# Designing a minibinder against a bacterial globin

An arginine sits in the middle of this site, with hydrophobic side chains on one flank and acidic ones on the other. It belongs to the target, a globin domain-containing protein from Gammaproteobacteria. All structures here are computed, and effects on binding are estimated from those models rather than measured.

Target sequence: METLMNTQLIGQSWDQMAGKHEEMVSRFYDRFFNQYPDYKPLFSDTMARHKKKMVETLALLARVTEDTEIAHPHLVKMGSKHSEYKLEKEDLEKFKDVFLQVIEEYCVEWTDEYQEAWNEAFDKHIIPYMVHGMKMNHAH

Starting binder sequence: NEYEDNEMFLEMIYSIILLMKKRDYPEERKIYMLKEIIQILKNNGMMEKFEDMYKDLTEVLDKEIIEKVKKEILQ

Here is the predicted structure of the unmutated complex.
């Protein structure tokens, strides 16, 4: 049984990186495009405009995911917004993979509990609800 | 685009304030969350929206604390 304690671990792990969030996001993009170079041309305009915004987006997302019912409408809307880039579930899974690699490097005390909490957040909430939002635009 | 991002940010910020009303967060953590909120509003040219949410914030933190944090971030 995943507990309310698991959702609190998202915010706690985010807080451990205070002061380094910009560095972590830069590391994420460097690693992401090194592992998946085909994405770089597709994200060039988004990176230039939204690189600053990614840190802010992740900060807000880390907070709202501490209550999944509050988070779900935001995740659907975020998925709908990203449908313009023709992203699919597989793209979000690649994002998750690299994000977890990088956040582990930046959390001083990365634990199995943090890993489990982030896996659950992505697999049960972030990815399915963003995919739902992406598909809503296809129906229209 | 920048206007759609700002709307999404404001909606999430209001949800975070709601979360602070519904959960019993330690005061230190609420202060950190407030610092993040004010920083995001400042970075995106949305400080006028801070006045709109001020009453909600006083329900979760003392007014004196809110003003102290605001002063620290805007310096």
């Amino acid at each position: 049984m995943e507990t309310l304690m698991n959702t609190q671990l998202i915010g706690q792990s985010w807080d451990q990186m205070a002061g380094k969030h910009e560095e972590m996001v830069s590391r994420f993009y460097d690693r992401f495009f090194n592992q998946y170079p085909d994405y770089k041309p597709l994200f060039s305009d988004t990176m230039a405009r939204h690189k600053k915004k990614m840190v802010e987006t992740l900060a807000l997302l880390a907070r709202v995911t501490e209550d999944t019912e509050i988070a779900h409408p935001h995740l659907v809307k975020m998925g709908s917004k990203h449908s313009e880039y023709k992203l699919e579930k597989e793209d979000l899974e690649k994002f998750k993979d690299v994000f977890l690699q990088v956040i582990e490097e930046y959390c001083v005390e990365w634990t199995d509990e943090y890993q489990e909490a982030w896996n659950e957040a992505f697999d049960k909430h972030i990815i399915p609800y963003m995919v739902h939002g992406m598909k809503m635009n296809h129906a229209h | 685009n920048e206007y759609e991002d700002n709307e999404m940010f404001l909606e999430m910020i209001y949800s975070i304030i709601l979360l602070m009303k519904k959960r019993d967060y330690p005061e230190e953590r609420k202060i950190y969350m407030l610092k993040e909120i004010i920083q995001i509003l400042k970075n995106n040219g949305m400080m006028e929206k801070f006045e709109d949410m001020y009453k909600d914030l006083t329900e979760v933190l003392d007014k004196e604390i809110i003003e102290k944090v605001k002063k620290e971030i805007l310096q």

The 75-residue binder lays two helices and their connecting loop across that arginine, target Arg63, and its surroundings. Each round makes one substitution in the reference, the best binder so far.

## The first helix

Round 1: What does Leu18Val do in the binder's first helix?

Result: It scores level with the reference and is not kept. Either side chain only grazes target Ile70, so shortening it probably costs little.

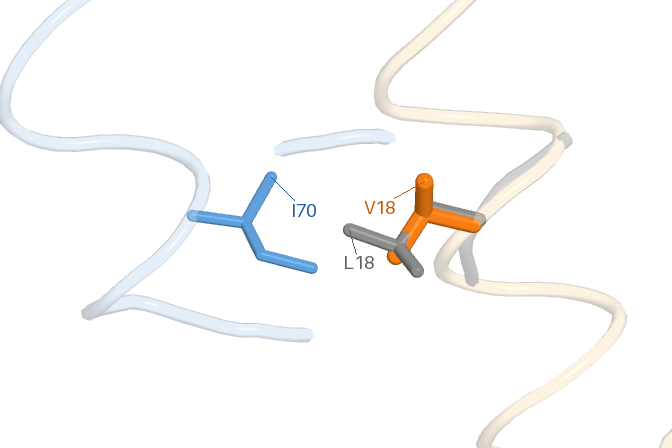
Leu18Val beside target Ile70, with the old side chain gray, the new one orange and target residues blue. In every panel, a dashed line is a polar contact in that particular model; the text follows the consensus of the predictions, so the two can differ.

Round 2: How does Phe9Asn fare, earlier in that helix?

Result: It is predicted to be tolerated, and the reference stands. Phenylalanine rests against target Lys53, Glu56, Thr57 and Leu60, whereas asparagine reaches only Leu60. A new contact between binder Asn43 and target Lys52 may compensate.

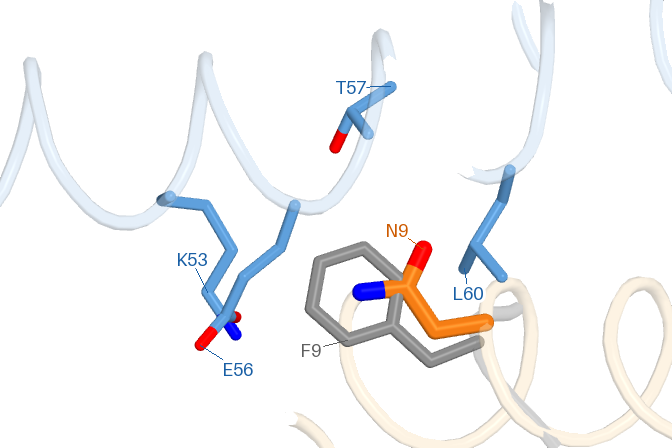
Phe9Asn with target Lys53, Glu56, Thr57 and Leu60.

Round 3: What about Phe9Tyr?

Result: It outperforms the reference in silico and replaces it. The ring still lies against target Lys53, Glu56 and Leu60, and tyrosine adds hydrogen bonds to Glu56, Thr57 and the Lys53 backbone. Its hydroxyl appears to suit the polar border of this hydrophobic patch.

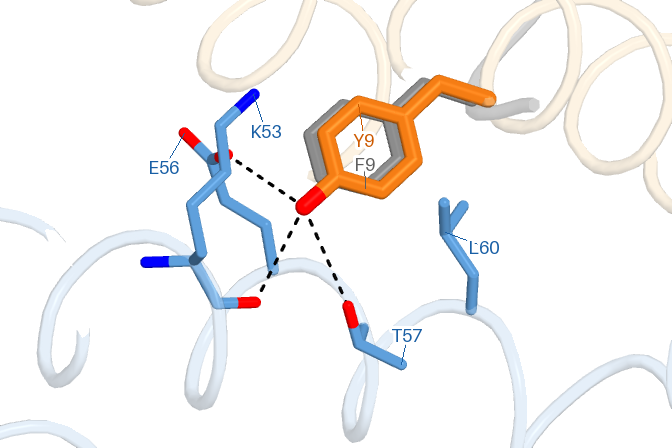
Phe9Tyr with target Lys53, Glu56, Thr57 and Leu60.

Round 4: What follows from Ile13Leu, one turn along?

Result: The prediction hardly moves, so isoleucine stays. Leucine settles against target Leu60, which isoleucine only brushes, but binder Met12 loses target Leu61. These and other small shifts may cancel out.

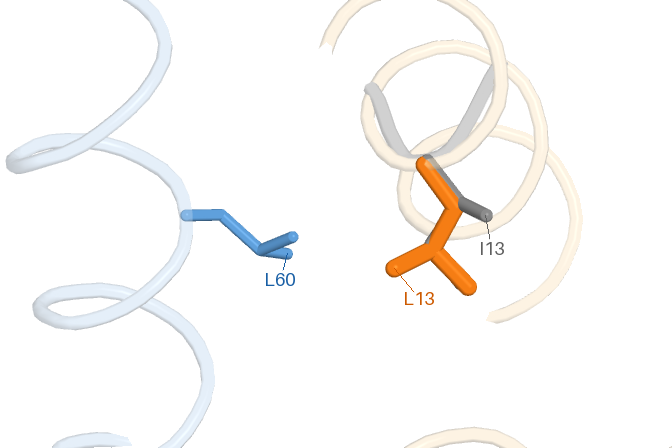
Ile13Leu beside target Leu60.

## The connecting loop

Round 5: How does Arg23Gln affect the binder's loop?

Result: It is expected to be neutral and is set aside. Glutamine preserves the hydrogen bond to the backbone of target Glu66 and adds one to Gln8, suggesting that a positive charge is optional here.

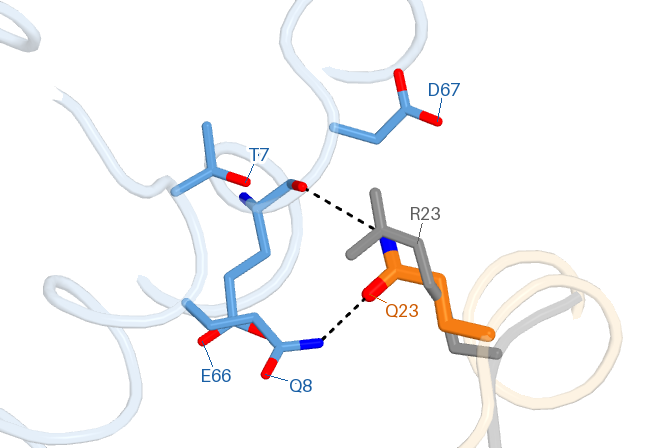
Arg23Gln with target Thr7, Gln8, Glu66 and Asp67.

## The face and tip of the first helix

Round 6: What happens with Met12Phe, midway along the first helix?

Result: It scores below the reference and is dropped. The ring keeps methionine's contacts with target Leu60, Leu61, His74 and Met78 and adds Val64. However, binder Met8 leaves target Met78, and binder Tyr9 loses its hydrogen bond to target Thr57. The rigid ring may unsettle its neighbours.

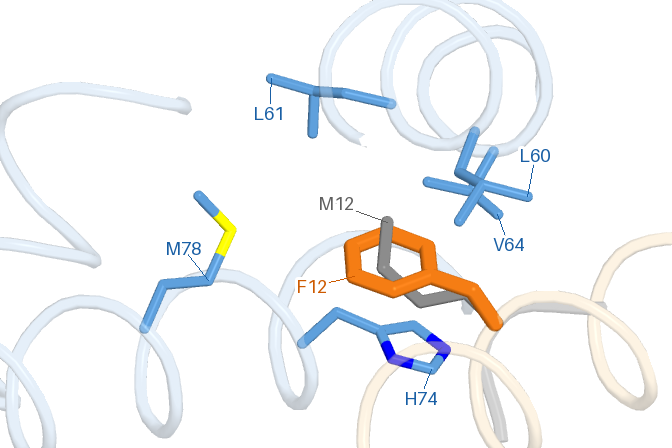
Met12Phe among target Leu60, Leu61, Val64, His74 and Met78.

Round 7: How does Tyr9Arg compare with the reference?

Result: It is expected to hurt, so tyrosine remains. Arginine forms a salt bridge with target Glu56 and still meets Leu60, but gives up the hydrogen bonds to Thr57 and the Lys53 backbone. Charge pairing seems a poor exchange for that network.

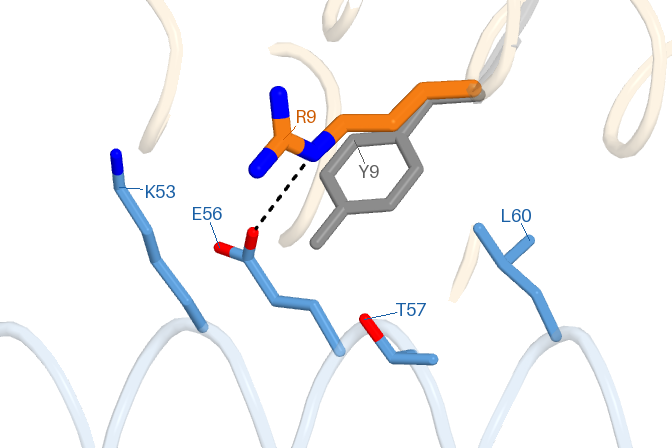
Tyr9Arg with target Lys53, Glu56, Thr57 and Leu60.

Round 8: What does Glu4His do at the start of the helix?

Result: It underperforms in silico and is discarded. Glutamate holds target Lys81 through a salt bridge and a backbone hydrogen bond, while histidine scarcely reaches it. Losing the negative charge is the likely cost.

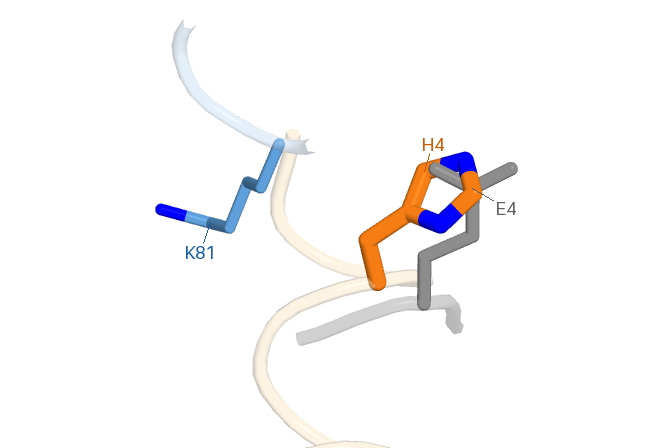
Glu4His beside target Lys81.

Round 9: What comes of Ile16Leu, near the centre of the site?

Result: It is predicted to be damaging and is not kept. Isoleucine touches target Leu60, Arg63 and Val64; leucine, branching farther from the backbone, misses Val64. The two are equal in size, so shape presumably matters.

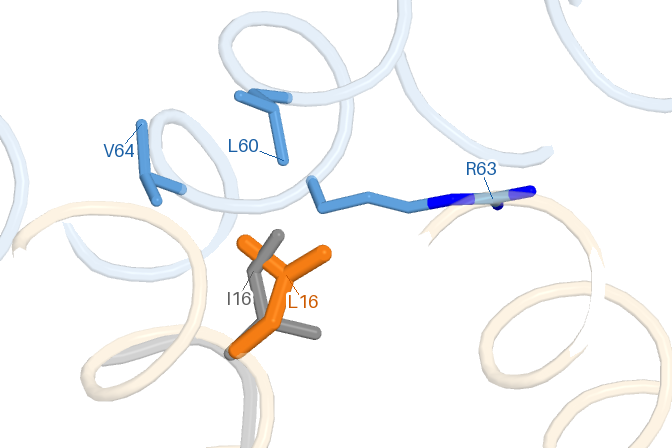
Ile16Leu with target Leu60, Arg63 and Val64.

Round 10: What comes of Ile16Val?

Result: It scores above the reference and is carried forward. Valine retains only target Arg63, so contacts do not explain the gain, and losing Val64 cannot alone account for leucine's result. A compact side chain branched near the backbone may simply fit more easily.

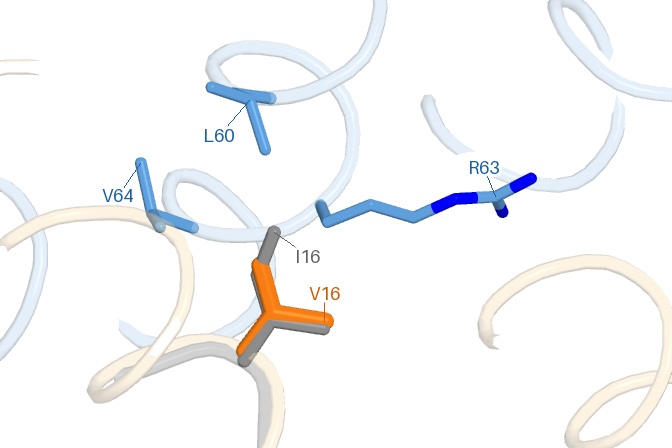
Ile16Val with target Leu60, Arg63 and Val64.

## The second helix and the hydrophobic patch

Round 11: How does Arg29Lys fare in the binder's second helix?

Result: It is predicted to be tolerated without benefit, so arginine stays. Lysine loses a contact with target Gly11 but keeps the salt bridges to Asp15 and Glu66, which suggests that either positive side chain serves.

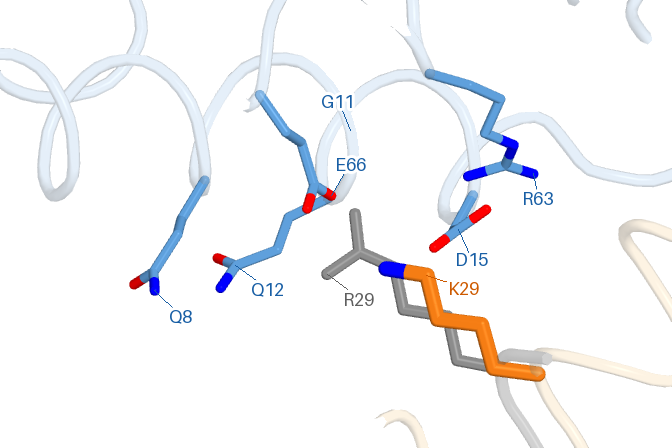
Arg29Lys with target Gly11, Asp15, Arg63 and Glu66.

Round 12: What does Glu36Leu do two turns along?

Result: It is expected to hurt and is rejected. Glutamate, although near the like-charged target Asp15, forms a hydrogen bond with Trp14 and a salt bridge with Arg63. Leucine can make neither and merely leans on target Ala59.

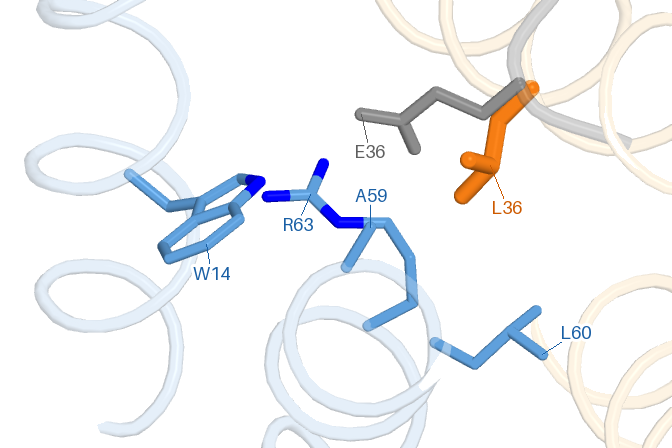
Glu36Leu with target Trp14, Ala59, Leu60 and Arg63.

Round 13: How does Met12Phe behave now that the first helix carries Val16?

Result: It again scores below the reference, and methionine stays. The ring adds target Val64 as before, while the links from binder Met8 to target Met78 and from binder Tyr9 to target Thr57 again disappear. Methionine's flexibility seems useful in both settings.

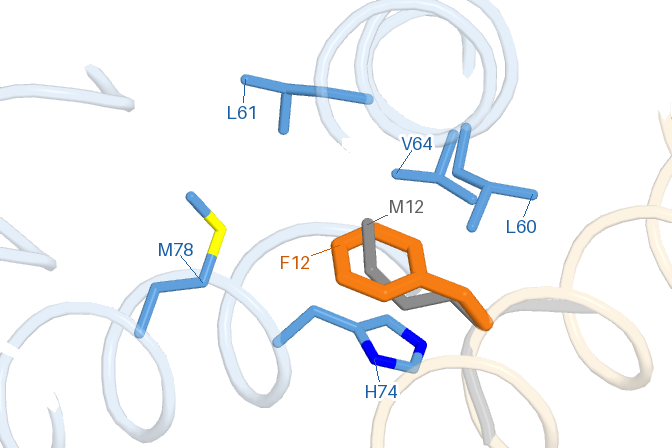
Met12Phe among target Leu60, Leu61, Val64, His74 and Met78.

Round 14: What about Glu36Met, back in the second helix?

Result: It underperforms in silico, leaving the reference unchanged. Methionine lies across target Ala59, Leu60 and Arg63, while binder Val16 loses touch with that arginine. Hydrophobic contact apparently cannot replace glutamate's bonds to target Trp14 and Arg63.

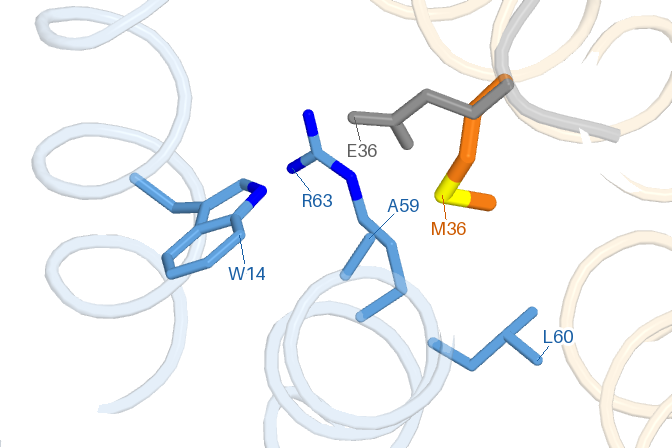
Glu36Met with target Trp14, Ala59, Leu60 and Arg63.

Round 15: What is the effect of Tyr32Asn, one turn earlier?

Result: It is predicted to be advantageous and gives the new reference. Tyrosine touches the target in the starting design but has no stable contact by this stage. The smaller asparagine forms a hydrogen bond with target Asp15. Binder Arg23 also pairs with target Asp67, and binder Glu36 meets target Ala59, so part of the gain may be indirect.

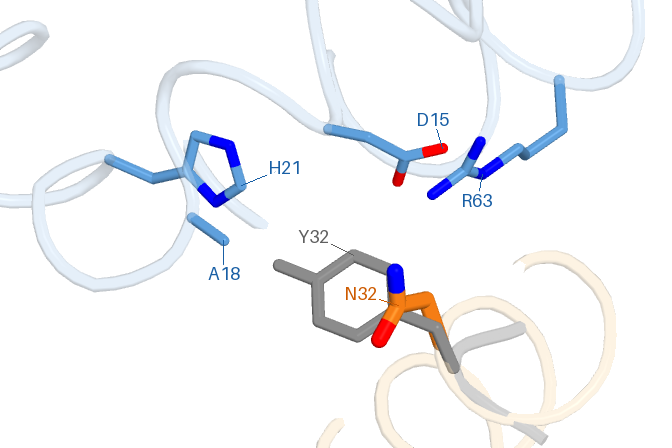
Tyr32Asn with target Asp15, Ala18, His21 and Arg63.

Round 16: How does Glu36Arg compare?

Result: It scores far below the reference and is dropped. Arginine only skims target Trp14, His21 and Ala59, and glutamate's hydrogen bond and salt bridge vanish. Placing a positive charge near target Arg63 probably adds repulsion to that loss.

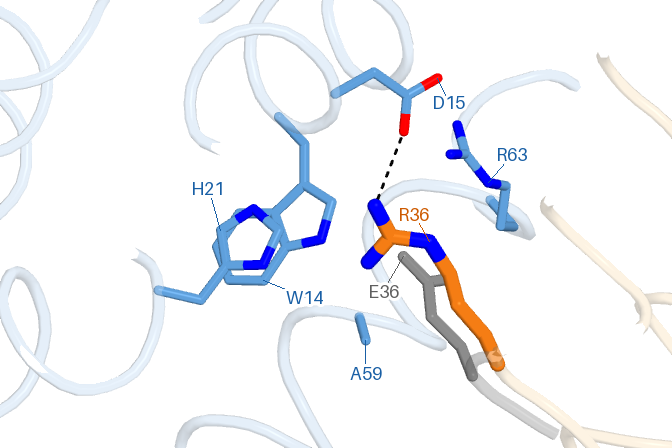
Glu36Arg with target Trp14, His21, Ala59 and Arg63.

Round 17: What happens with Ile40Glu, farther along the second helix?

Result: It is predicted to be severely damaging, so isoleucine remains. Both side chains lie against target Glu56 and Leu60, but glutamate brings a negative charge beside an acid and a hydrophobic surface, a likely double penalty. Binder Tyr9 also loses hydrogen bonds to target Glu56 and the Lys53 backbone.

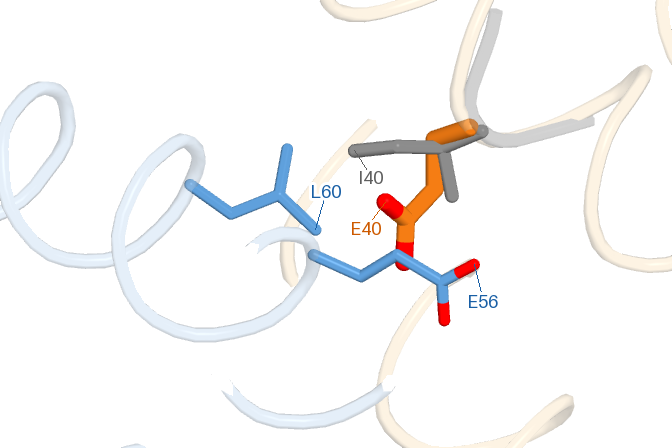
Ile40Glu with target Glu56 and Leu60.

## The rim around target Asp67 and Ile70

Round 18: What does Leu18Ser do late in the first helix?

Result: It scores about the same as the reference and is not adopted. Leucine now rests on target Ile70, while serine makes no lasting contact, so this peripheral packing seems to contribute little.

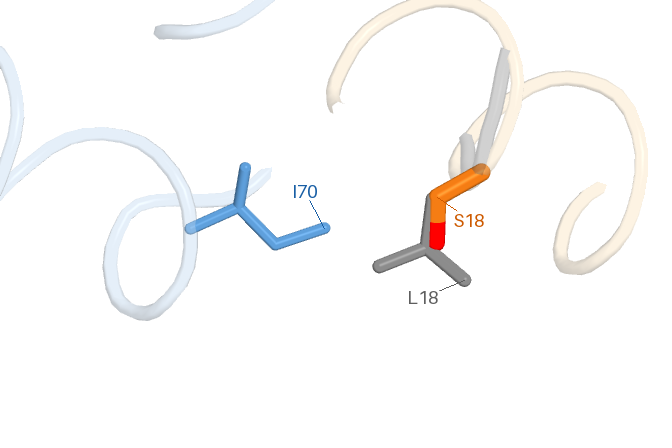
Leu18Ser beside target Ile70.

Round 19: How does Arg23Lys fare in the loop?

Result: It is expected neither to help nor to hurt, and arginine stays. Lysine keeps the hydrogen bond to the backbone of target Glu66 but loses the salt bridge to Asp67. That bridge comes and goes between models and appears dispensable.

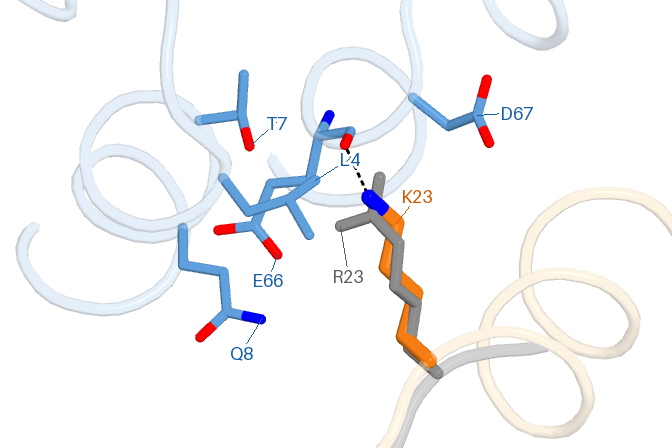
Arg23Lys with target Gln8, Glu66 and Asp67.

## The whole interface

The best design carries Phe9Tyr, Ile16Val and Tyr32Asn. It scores far above the starting binder, and its interface is predicted with confidence.

Final binder sequence: NEYEDNEMYLEMIYSVILLMKKRDYPEERKINMLKEIIQILKNNGMMEKFEDMYKDLTEVLDKEIIEKVKKEILQ

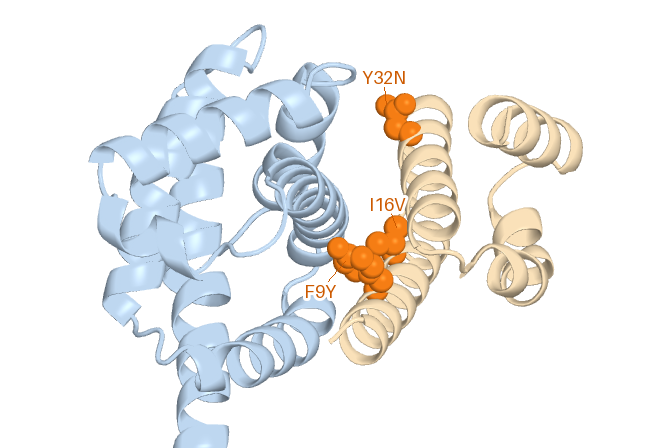
The final complex, with the target pale blue, the binder pale orange and the side chains from Phe9Tyr, Ile16Val and Tyr32Asn as orange spheres.

What does this target want from a binder?

On the binder's first helix, the predictions favor an acid at position 4 for target Lys81, and a tyrosine at 9 that combines packing on target Leu60 with hydrogen bonds around it. They prefer flexible methionine at 12 and compact valine at 16. On the second helix, they favor a small polar side chain at 32 for target Asp15, glutamate at 36 for target Trp14 and Arg63, and a hydrophobic residue at 40. Arginine and lysine serve equally at 29, and positions 13, 18 and 23 tolerate the substitutions tried.

The models argue against arginine at binder position 9, phenylalanine at 12, leucine at 16 and hydrophobic replacements at 36. Above all, they disfavor a positive charge at 36, near target Arg63, and a negative one at 40, beside target Glu56.